Student: The target is 2-oxo-4-hydroxy-4-carboxy-5-ureidoimidazoline decarboxylase from Bacillales.

Target sequence: MYTLQELNDMTEHDFTNSLKDIYEHSPWVAEKAAIHRPFFSRNDLHSAMVQQVRKASPEEQTNLICAHPVLGTSKPMSSSSVSEQEGAGLQHLTEEEQQRFDELNALYMEKFEFPFIYAVKNKTKRDIYESLEARIELTKEQEREQALEEIFKIANFRLDALLIEEKEERLSH

Starting minibinder: MTELERTEQEFKETYKEFQRVSQITIDLPQDDPLMKEKQAEMKALMVALKPLVDRIFELRAEAAQ

The predicted pose of the binder on its target:
Amino acid sequence: MYTLQELNDMTEHDFTNSLKDIYEHSPWVAEKAAIHRPFFSRNDLHSAMVQQVRKASPEEQTNLICAHPVLGTSKPMSSSSVSEQEGAGLQHLTEEEQQRFDELNALYMEKFEFPFIYAVKNKTKRDIYESLEARIELTKEQEREQALEEIFKIANFRLDALLIEEKEERLSH
Amino acid sequence: MTELERTEQEFKETYKEFQRVSQITIDLPQDDPLMKEKQAEMKALMVALKPLVDRIFELRAEAAQ
Repeated sequence: MYTLQELNDMTEHDFTNSLKDIYEHSPWVAEKAAIHRPFFSRNDLHSAMVQQVRKASPEEQTNLICAHPVLGTSKPMSSSSVSEQEGAGLQHLTEEEQQRFDELNALYMEKFEFPFIYAVKNKTKRDIYESLEARIELTKEQEREQALEEIFKIANFRLDALLIEEKEERLSH
Repeated sequence: MTELERTEQEFKETYKEFQRVSQITIDLPQDDPLMKEKQAEMKALMVALKPLVDRIFELRAEAAQ
């Protein structure tokens, strides 16, 4: 875990390495954000990283999306965050529910040629099915933007877990 | 086995292989020389999965008539 001051004071190399897992296999996001230091809040850092992704080319954005795990690969229902799937109850799908999800996911990936990304924290299996059904109807451009928004939510959760809150400073009374 | 049951089983086996190959691409370094080969395998599996899903939906619709 890090404070903002530690991140601001690091070399660019150490900054990039400390934040390399915020965006899956995409250290360039942190690398490009480093030149915008100092950051004055967690949200300031998050917004700077989001901006680097938003101004990247559609090809770079698609590569970023493709670097994220496909839902249900090594762990059922995990496409973006390992720690969140336990809270969502995603491991409790019936065999029939799993079959239907896999069928929709196969159609999604054939259409868009990138994985279905969903920020599962505090979400139910019904929420995931409804999102997949709605999003499969979007255009490729619309869905690329939606997938990026989910990645930004995941990145925000990861930054929150990585940073130490500075509220622990004691007031002298 | 009915045609629906056989098609559903073929989908499950093909999707399981897709999941296995997909996990390999996640575990590989981005510049690994096997990456291109595994990405091509994933794409071929996705191409094979679509007609299986289409056939499953068709067979379920026929059974509901």

Tutor: All the complexes here are computer models, and the binding outcomes are predicted from them rather than measured.

Student: The first round tries L49->M, in the binder's second helix. What happens?

Tutor: The modelled interaction gets much weaker. L49 rests against the target's A106, whereas with methionine the model finds no reliable placement for the binder. Branched leucine may fit against that small side chain in a way that longer, flexible methionine cannot. The starting design stays as our reference, the best so far.

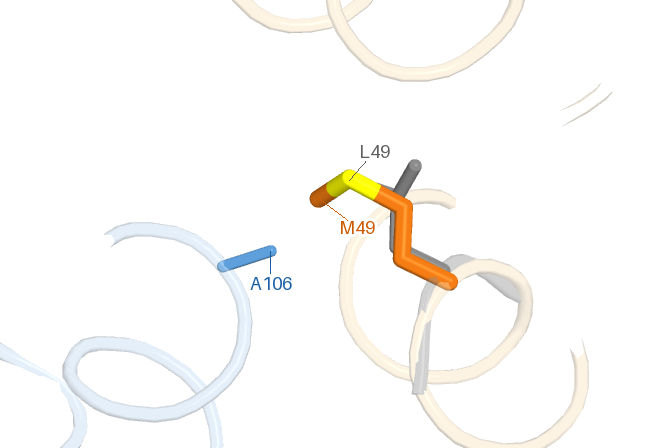
L49->M near the target's A106, overlaid on the earlier pose, with the old side chain gray, the new one orange and target residues blue. In every panel, a dashed line is a polar contact in that particular model; the description keeps to bonds found in a majority of the models.

Student: What about Q19->S, in the first helix?

Tutor: It is predicted to weaken binding greatly. Q19 only grazes the target's G72 and T73, yet with serine there is no convincing docked arrangement. Such light contacts hardly explain so large a loss, though a small polar side chain may cover this loop poorly.

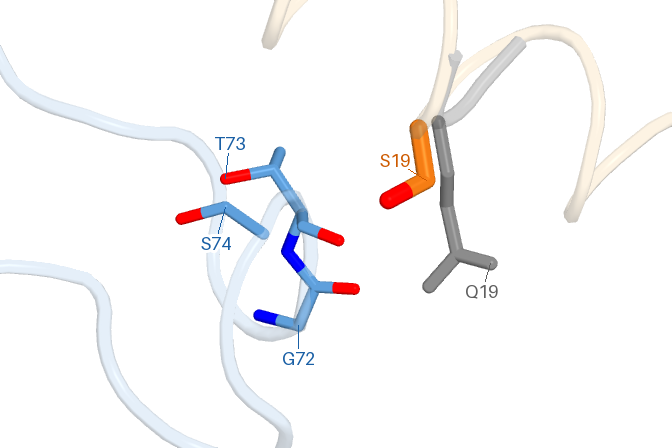
Q19->S overlaid on the earlier pose, beside the target's G72, T73 and S74.

Student: And S22->A, one turn further along?

Tutor: Predicted binding is essentially unchanged. Both side chains just brush the target's V70, while the binder's M46 loses contact with the target's E110. The serine hydroxyl seems to contribute little. We keep the starting design.

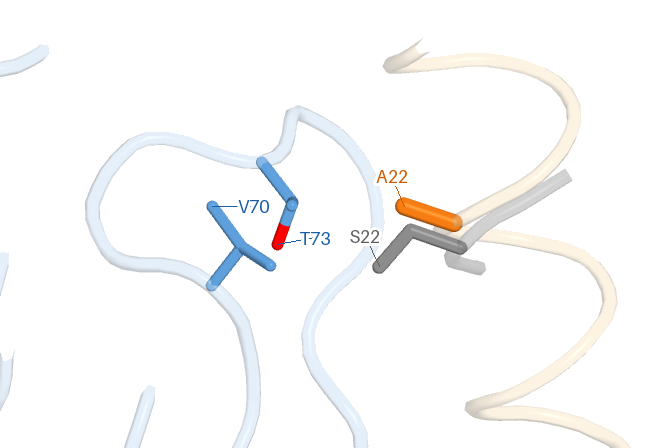
S22->A with the target's V70 and T73.

Student: How does Y15->M fare, also in the first helix?

Tutor: That variant is far less likely to bind, by the model. Y15 lies against the target's D102 and hydrogen-bonds to its N105. Methionine touches D102 and A106 but loses the hydrogen bond. Elsewhere, the binder's Q19 gains the target's T73, and M46 loses E110. This mutation removes both ring and hydroxyl, so it cannot tell us which matters.

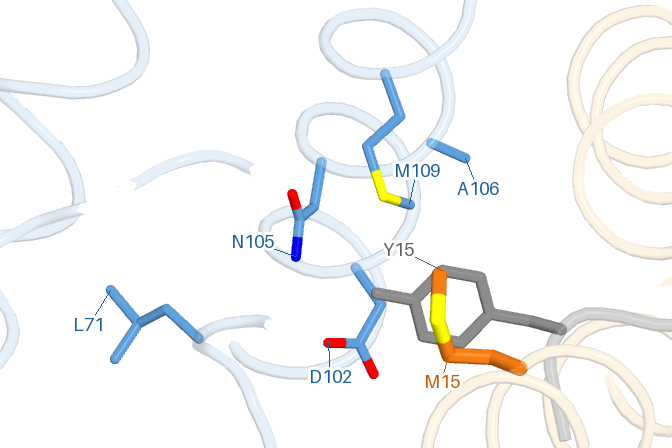
Y15->M among the target's L71, D102, N105, A106 and M109.

Student: What does S22->H do?

Tutor: It is predicted to strengthen binding. Where serine only skimmed the target's V70, histidine reaches P115, and its flat ring plausibly suits the proline surface. The binder's Y15 also gains contact with the target's A106, and its I26 with A67, so the benefit may be spread out. This design becomes the reference.

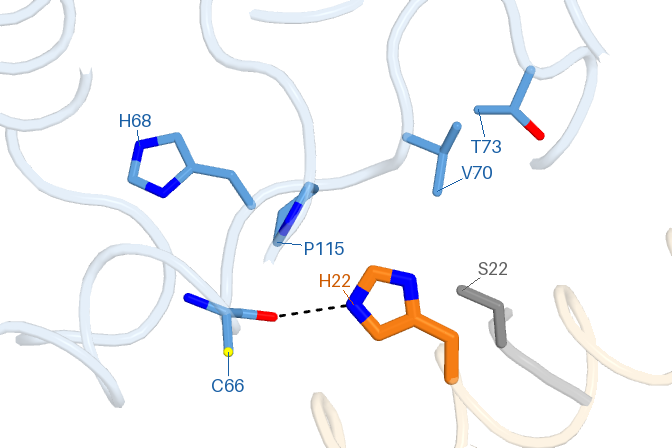
S22->H with the target's C66, H68, V70, T73 and P115.

Student: With H22 in place, what comes of Q30->R, in the loop between the binder's helices?

Tutor: The predicted strength stays about level. Q30 has only a glancing contact with the target's N63. Arginine forms a salt bridge with the target's E12 and lies against its I35, but the binder is now docked differently. These contacts bring no net gain, and we keep Q30.

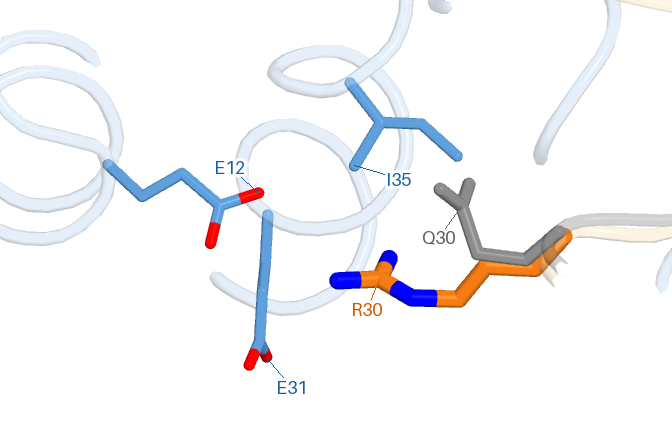
Q30->R near the target's E12, E31 and I35, with the old binder overlaid on the new pose.

Student: Does E8->K, early in the first helix, change anything?

Tutor: It makes little difference to predicted binding. E8 sits near the target's E103, a like charge. Lysine instead pairs with the target's E96 and leans on Q99, and the binder's R60 also pairs with E96. However, the binder's K12 loses its contact with Q99. The charge reversal looks sensible but brings no overall benefit, so E8 stays.

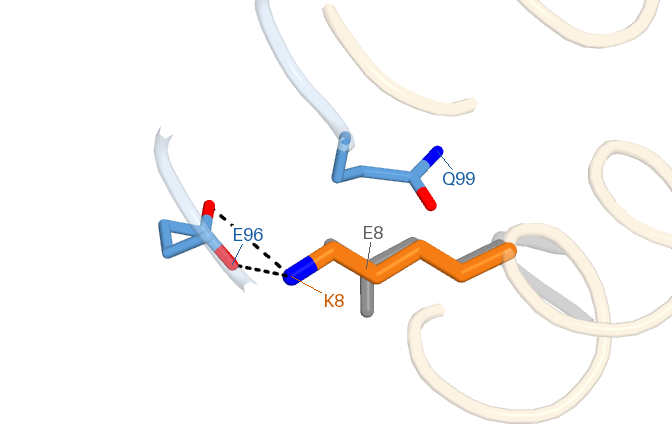
E8->K beside the target's E96 and Q99.

Student: What happens with Y15->F?

Tutor: The modelled interaction is about as strong as before. In this reference, Y15 covers the target's D102, A106 and M109, without the hydrogen bond to N105. Phenylalanine keeps those contacts and adds V70. I infer that the ring matters more than the hydroxyl. With no clear gain, we retain tyrosine.

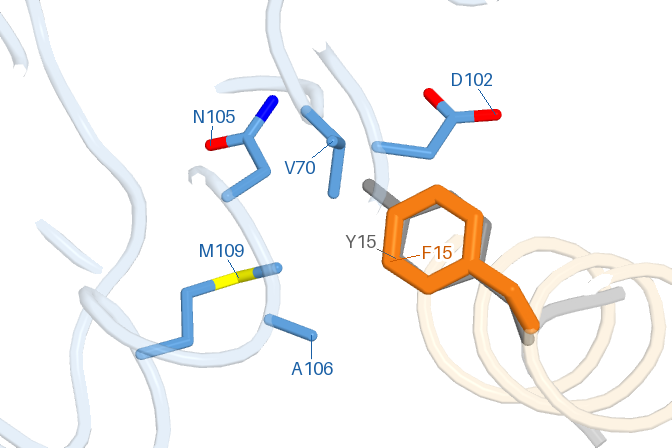
Y15->F among the target's V70, D102, N105, A106 and M109.

Student: And Y15->R?

Tutor: This one is predicted to bind more weakly. The ring's contacts with the target's D102, A106 and M109 disappear, and the binder takes another pose, with arginine against the target's F40 and salt-bridged to D44. A flexible, charged side chain seems a poor substitute on the original, partly nonpolar patch.

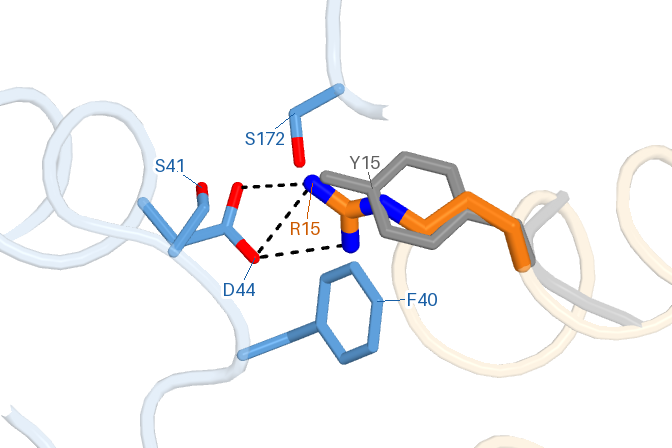
Y15->R near the target's F40, S41, D44 and S172, with the old binder superimposed on the new pose.

Student: How about E8->H?

Tutor: The modelled interaction gets weaker. Histidine removes the like-charge pairing with the target's E103, and both touches and hydrogen-bonds to Q99, which the binder's K12 no longer contacts. Lysine displaced K12 too, without a penalty, so that alone is not the explanation. Perhaps lysine's salt bridge offset a cost that histidine cannot.

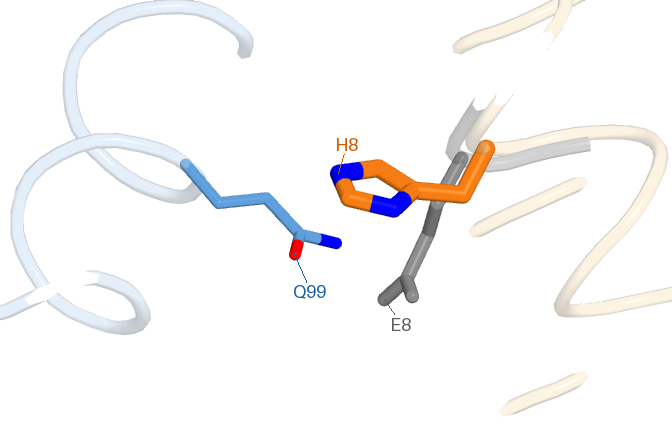
E8->H next to the target's Q99.

Student: The next round is K43->S, in the second helix. What is the outcome?

Tutor: The variant is about equally likely to bind, by the model. K43 forms a salt bridge with the target's E113, while serine has no lasting contact and the binder docks differently. The bridge may be dispensable, but the changed pose makes its value hard to judge. K43 stays.

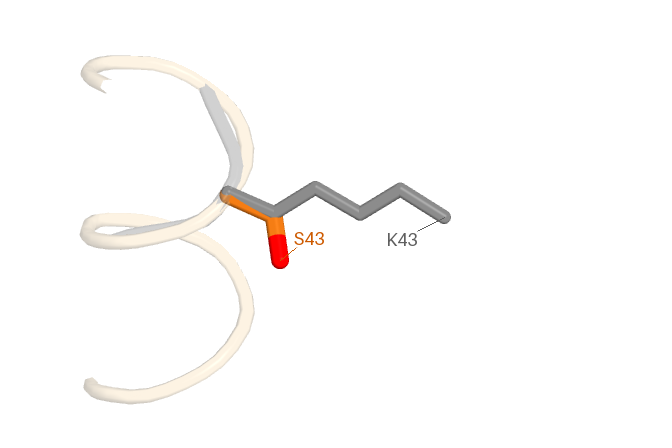
K43->S with the old binder overlaid on the new pose, where no target residue is near enough to draw.

Student: What about R60->D, near the end of that helix?

Tutor: Predicted binding hardly moves. R60 has mixed surroundings, forming a salt bridge with the target's E103 while lying near its positively charged R100. Aspartate engages neither consistently, and the pose changes. Arginine's attraction and repulsion may roughly cancel. The reference is unchanged.

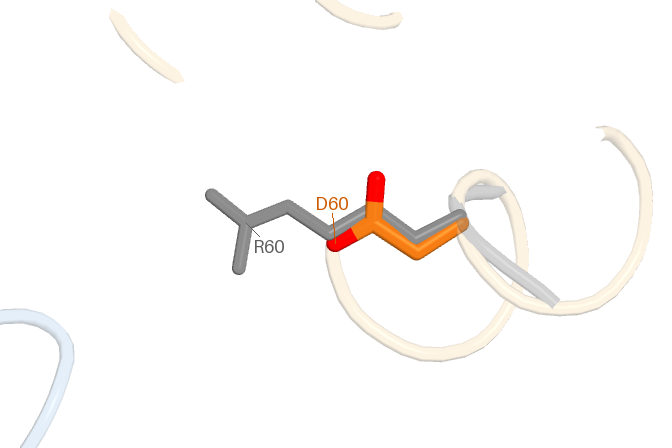
R60->D with the old binder superimposed on the new pose and no target residue in drawing range.

Student: What does E8->D give?

Tutor: It is predicted to weaken binding. Aspartate keeps the negative charge near the target's E103, the binder shifts, and its R60 moves away from the target's R100. Those contacts don't account well for the loss. Aspartate is less favorable in a helix than glutamate, which could contribute.

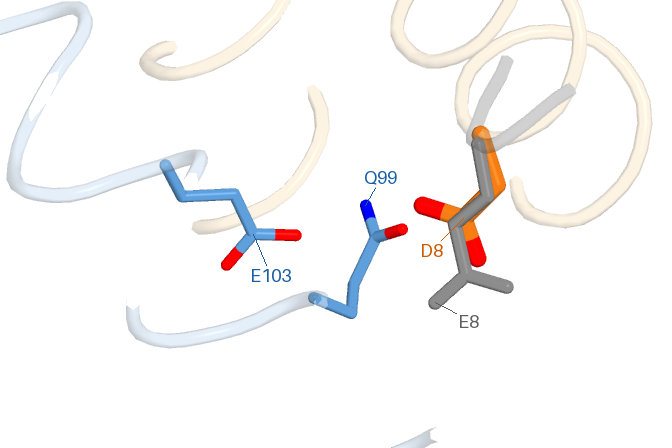
E8->D with the target's Q99 and E103.

Student: And Y15->N?

Tutor: The model makes that design less likely to bind. Tyrosine spans the target's D102, A106 and M109, but asparagine only just reaches D102. A short polar side chain presumably leaves the nonpolar part of the patch uncovered.

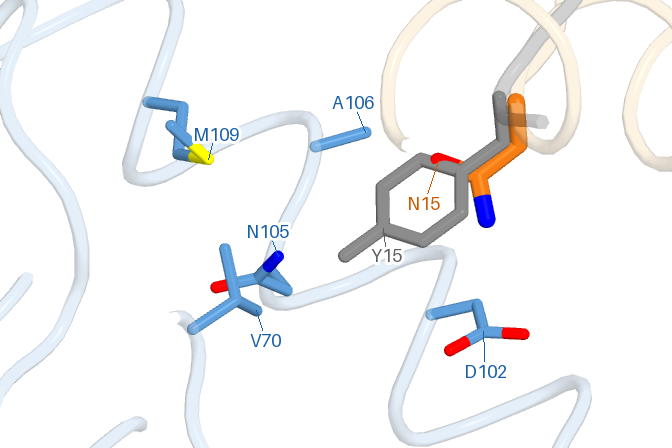
Y15->N among the target's V70, D102, N105, A106 and M109.

Student: How does Y15->H compare with the reference?

Tutor: It is predicted to bind more weakly. The contacts with the target's D102, A106 and M109 give way to a different pose, with histidine against its F40 and S172. Apparently not just any ring will do. Histidine is smaller and more polar than tyrosine or phenylalanine, and we keep Y15.

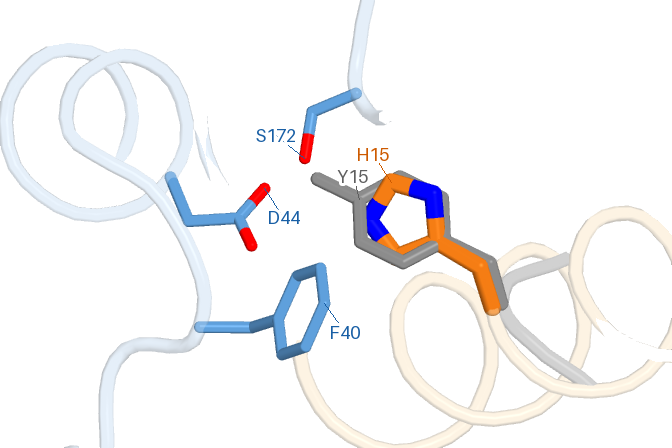
Y15->H near the target's F40, D44 and S172, with the old binder overlaid on the new pose.

Student: What comes of R60->L?

Tutor: The modelled interaction holds roughly steady. Leucine gives up both the salt bridge to the target's E103 and the repulsion from R100, and it finds no stable partner as the binder docks another way. Together with aspartate, this suggests that position 60 tolerates varied chemistry, although both replacements alter the pose. R60 remains.

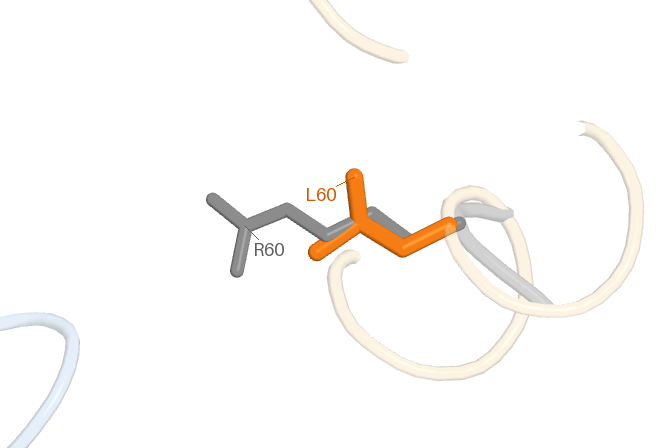
R60->L with the old binder overlaid on the new pose and no target residue close enough to show.

Student: What happens with H22->N?

Tutor: There is no clear change in predicted binding. Asparagine loses histidine's contact with the target's P115 and only brushes V70, while the binder's K43 loses its salt bridge to the target's E113. The contacts don't explain why this costs so little, which cautions against crediting P115 alone for histidine's earlier gain. We carry H22 forward.

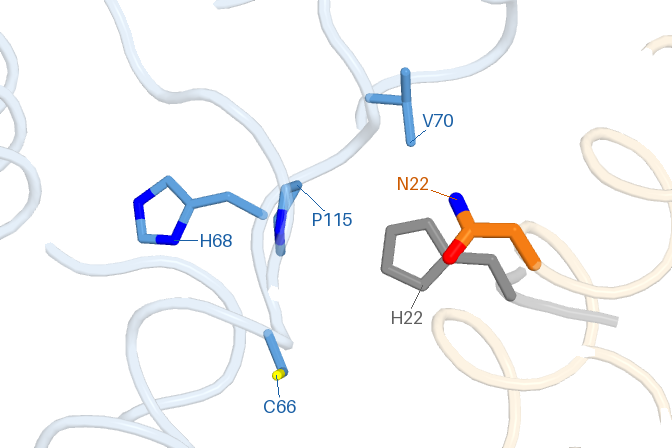
H22->N with the target's C66, H68, V70 and P115.

Student: And Q19->V?

Tutor: The modelled interaction gets stronger. In this reference, Q19 makes only faint contact with the target's T73 and K75, whereas valine nestles against V70 and T73. Its branched, nonpolar shape probably suits their methyl groups, which could also explain why serine fared poorly. The binder's Y15 regains its hydrogen bond to the target's N105, and its K50 now lies against L107. The design with V19 and H22 becomes the reference.

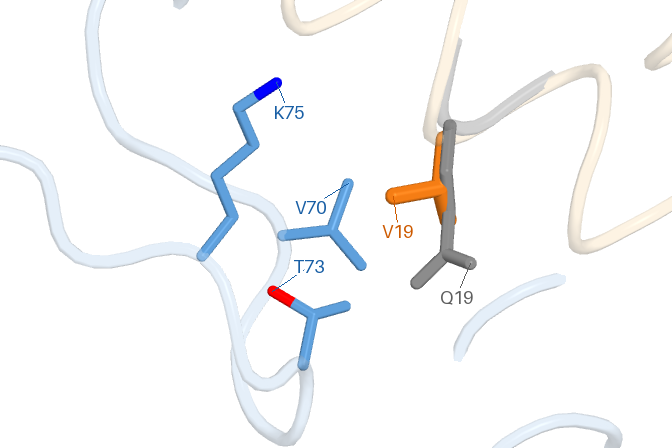
Q19->V beside the target's V70, T73 and K75.

Student: From there, what does V19->P do?

Tutor: It is predicted to weaken binding. Proline still contacts the target's V70 and T73, the binder's F18 gains V70, and its H22 hydrogen-bonds to the backbone of the target's C66. The contacts therefore don't explain the decline. Proline lacks the backbone NH that a helix uses for hydrogen bonding, so strain in the first helix is a plausible cause.

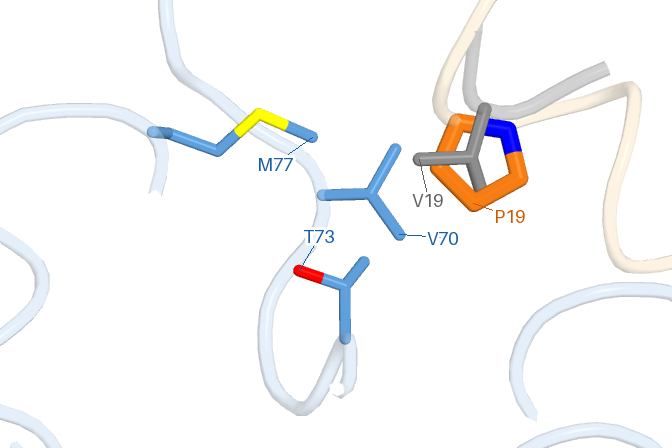
V19->P with the target's V70, T73 and M77.

Student: Which design is best overall?

Tutor: The one carrying S22->H and Q19->V. It is predicted to bind much more tightly than the starting design, and its interface is modelled with confidence.

Final sequence: MTELERTEQEFKETYKEFVRVHQITIDLPQDDPLMKEKQAEMKALMVALKPLVDRIFELRAEAAQ

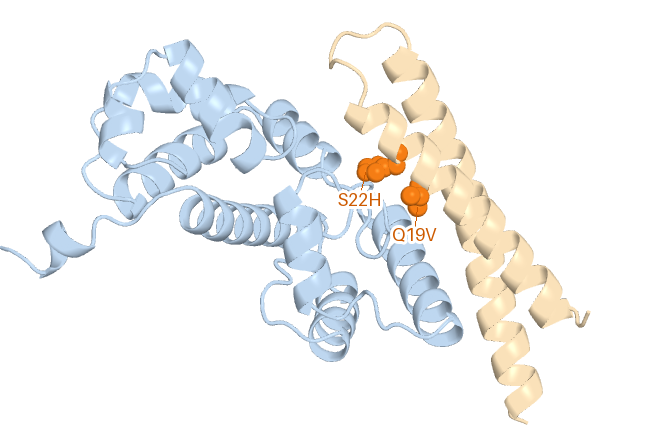
The whole final complex, with the target pale blue, the binder pale orange and the side chains changed by Q19->V and S22->H as orange spheres.

Student: So what does this target want from a binder?

Tutor: The predictions favor covering both the target's helical face, from D102 to E110, and the neighboring loops. On that face, binder position 15 does best with a large aromatic side chain, tyrosine or phenylalanine, over D102, A106 and M109. The binder's F11, F18, M46, V53, I56 and F57 add nonpolar packing there, though none is varied here. Leucine is preferred to methionine at position 49, even though it is not among the final model's main contacts.

At the loops, the predictions favor a compact, nonpolar valine at binder position 19, against the target's V70 and T73. They also favor histidine at 22, which in the final model touches the target's V70 and P115 and hydrogen-bonds to the backbone of H68, although asparagine does about as well.

The predictions argue against methionine, arginine, asparagine or histidine at binder position 15, serine or proline at 19, and histidine or aspartate at 8. Changing the charges at 8, 30, 43 and 60 brings no predicted gain, so the models favor close packing on an intact helix over extra salt bridges.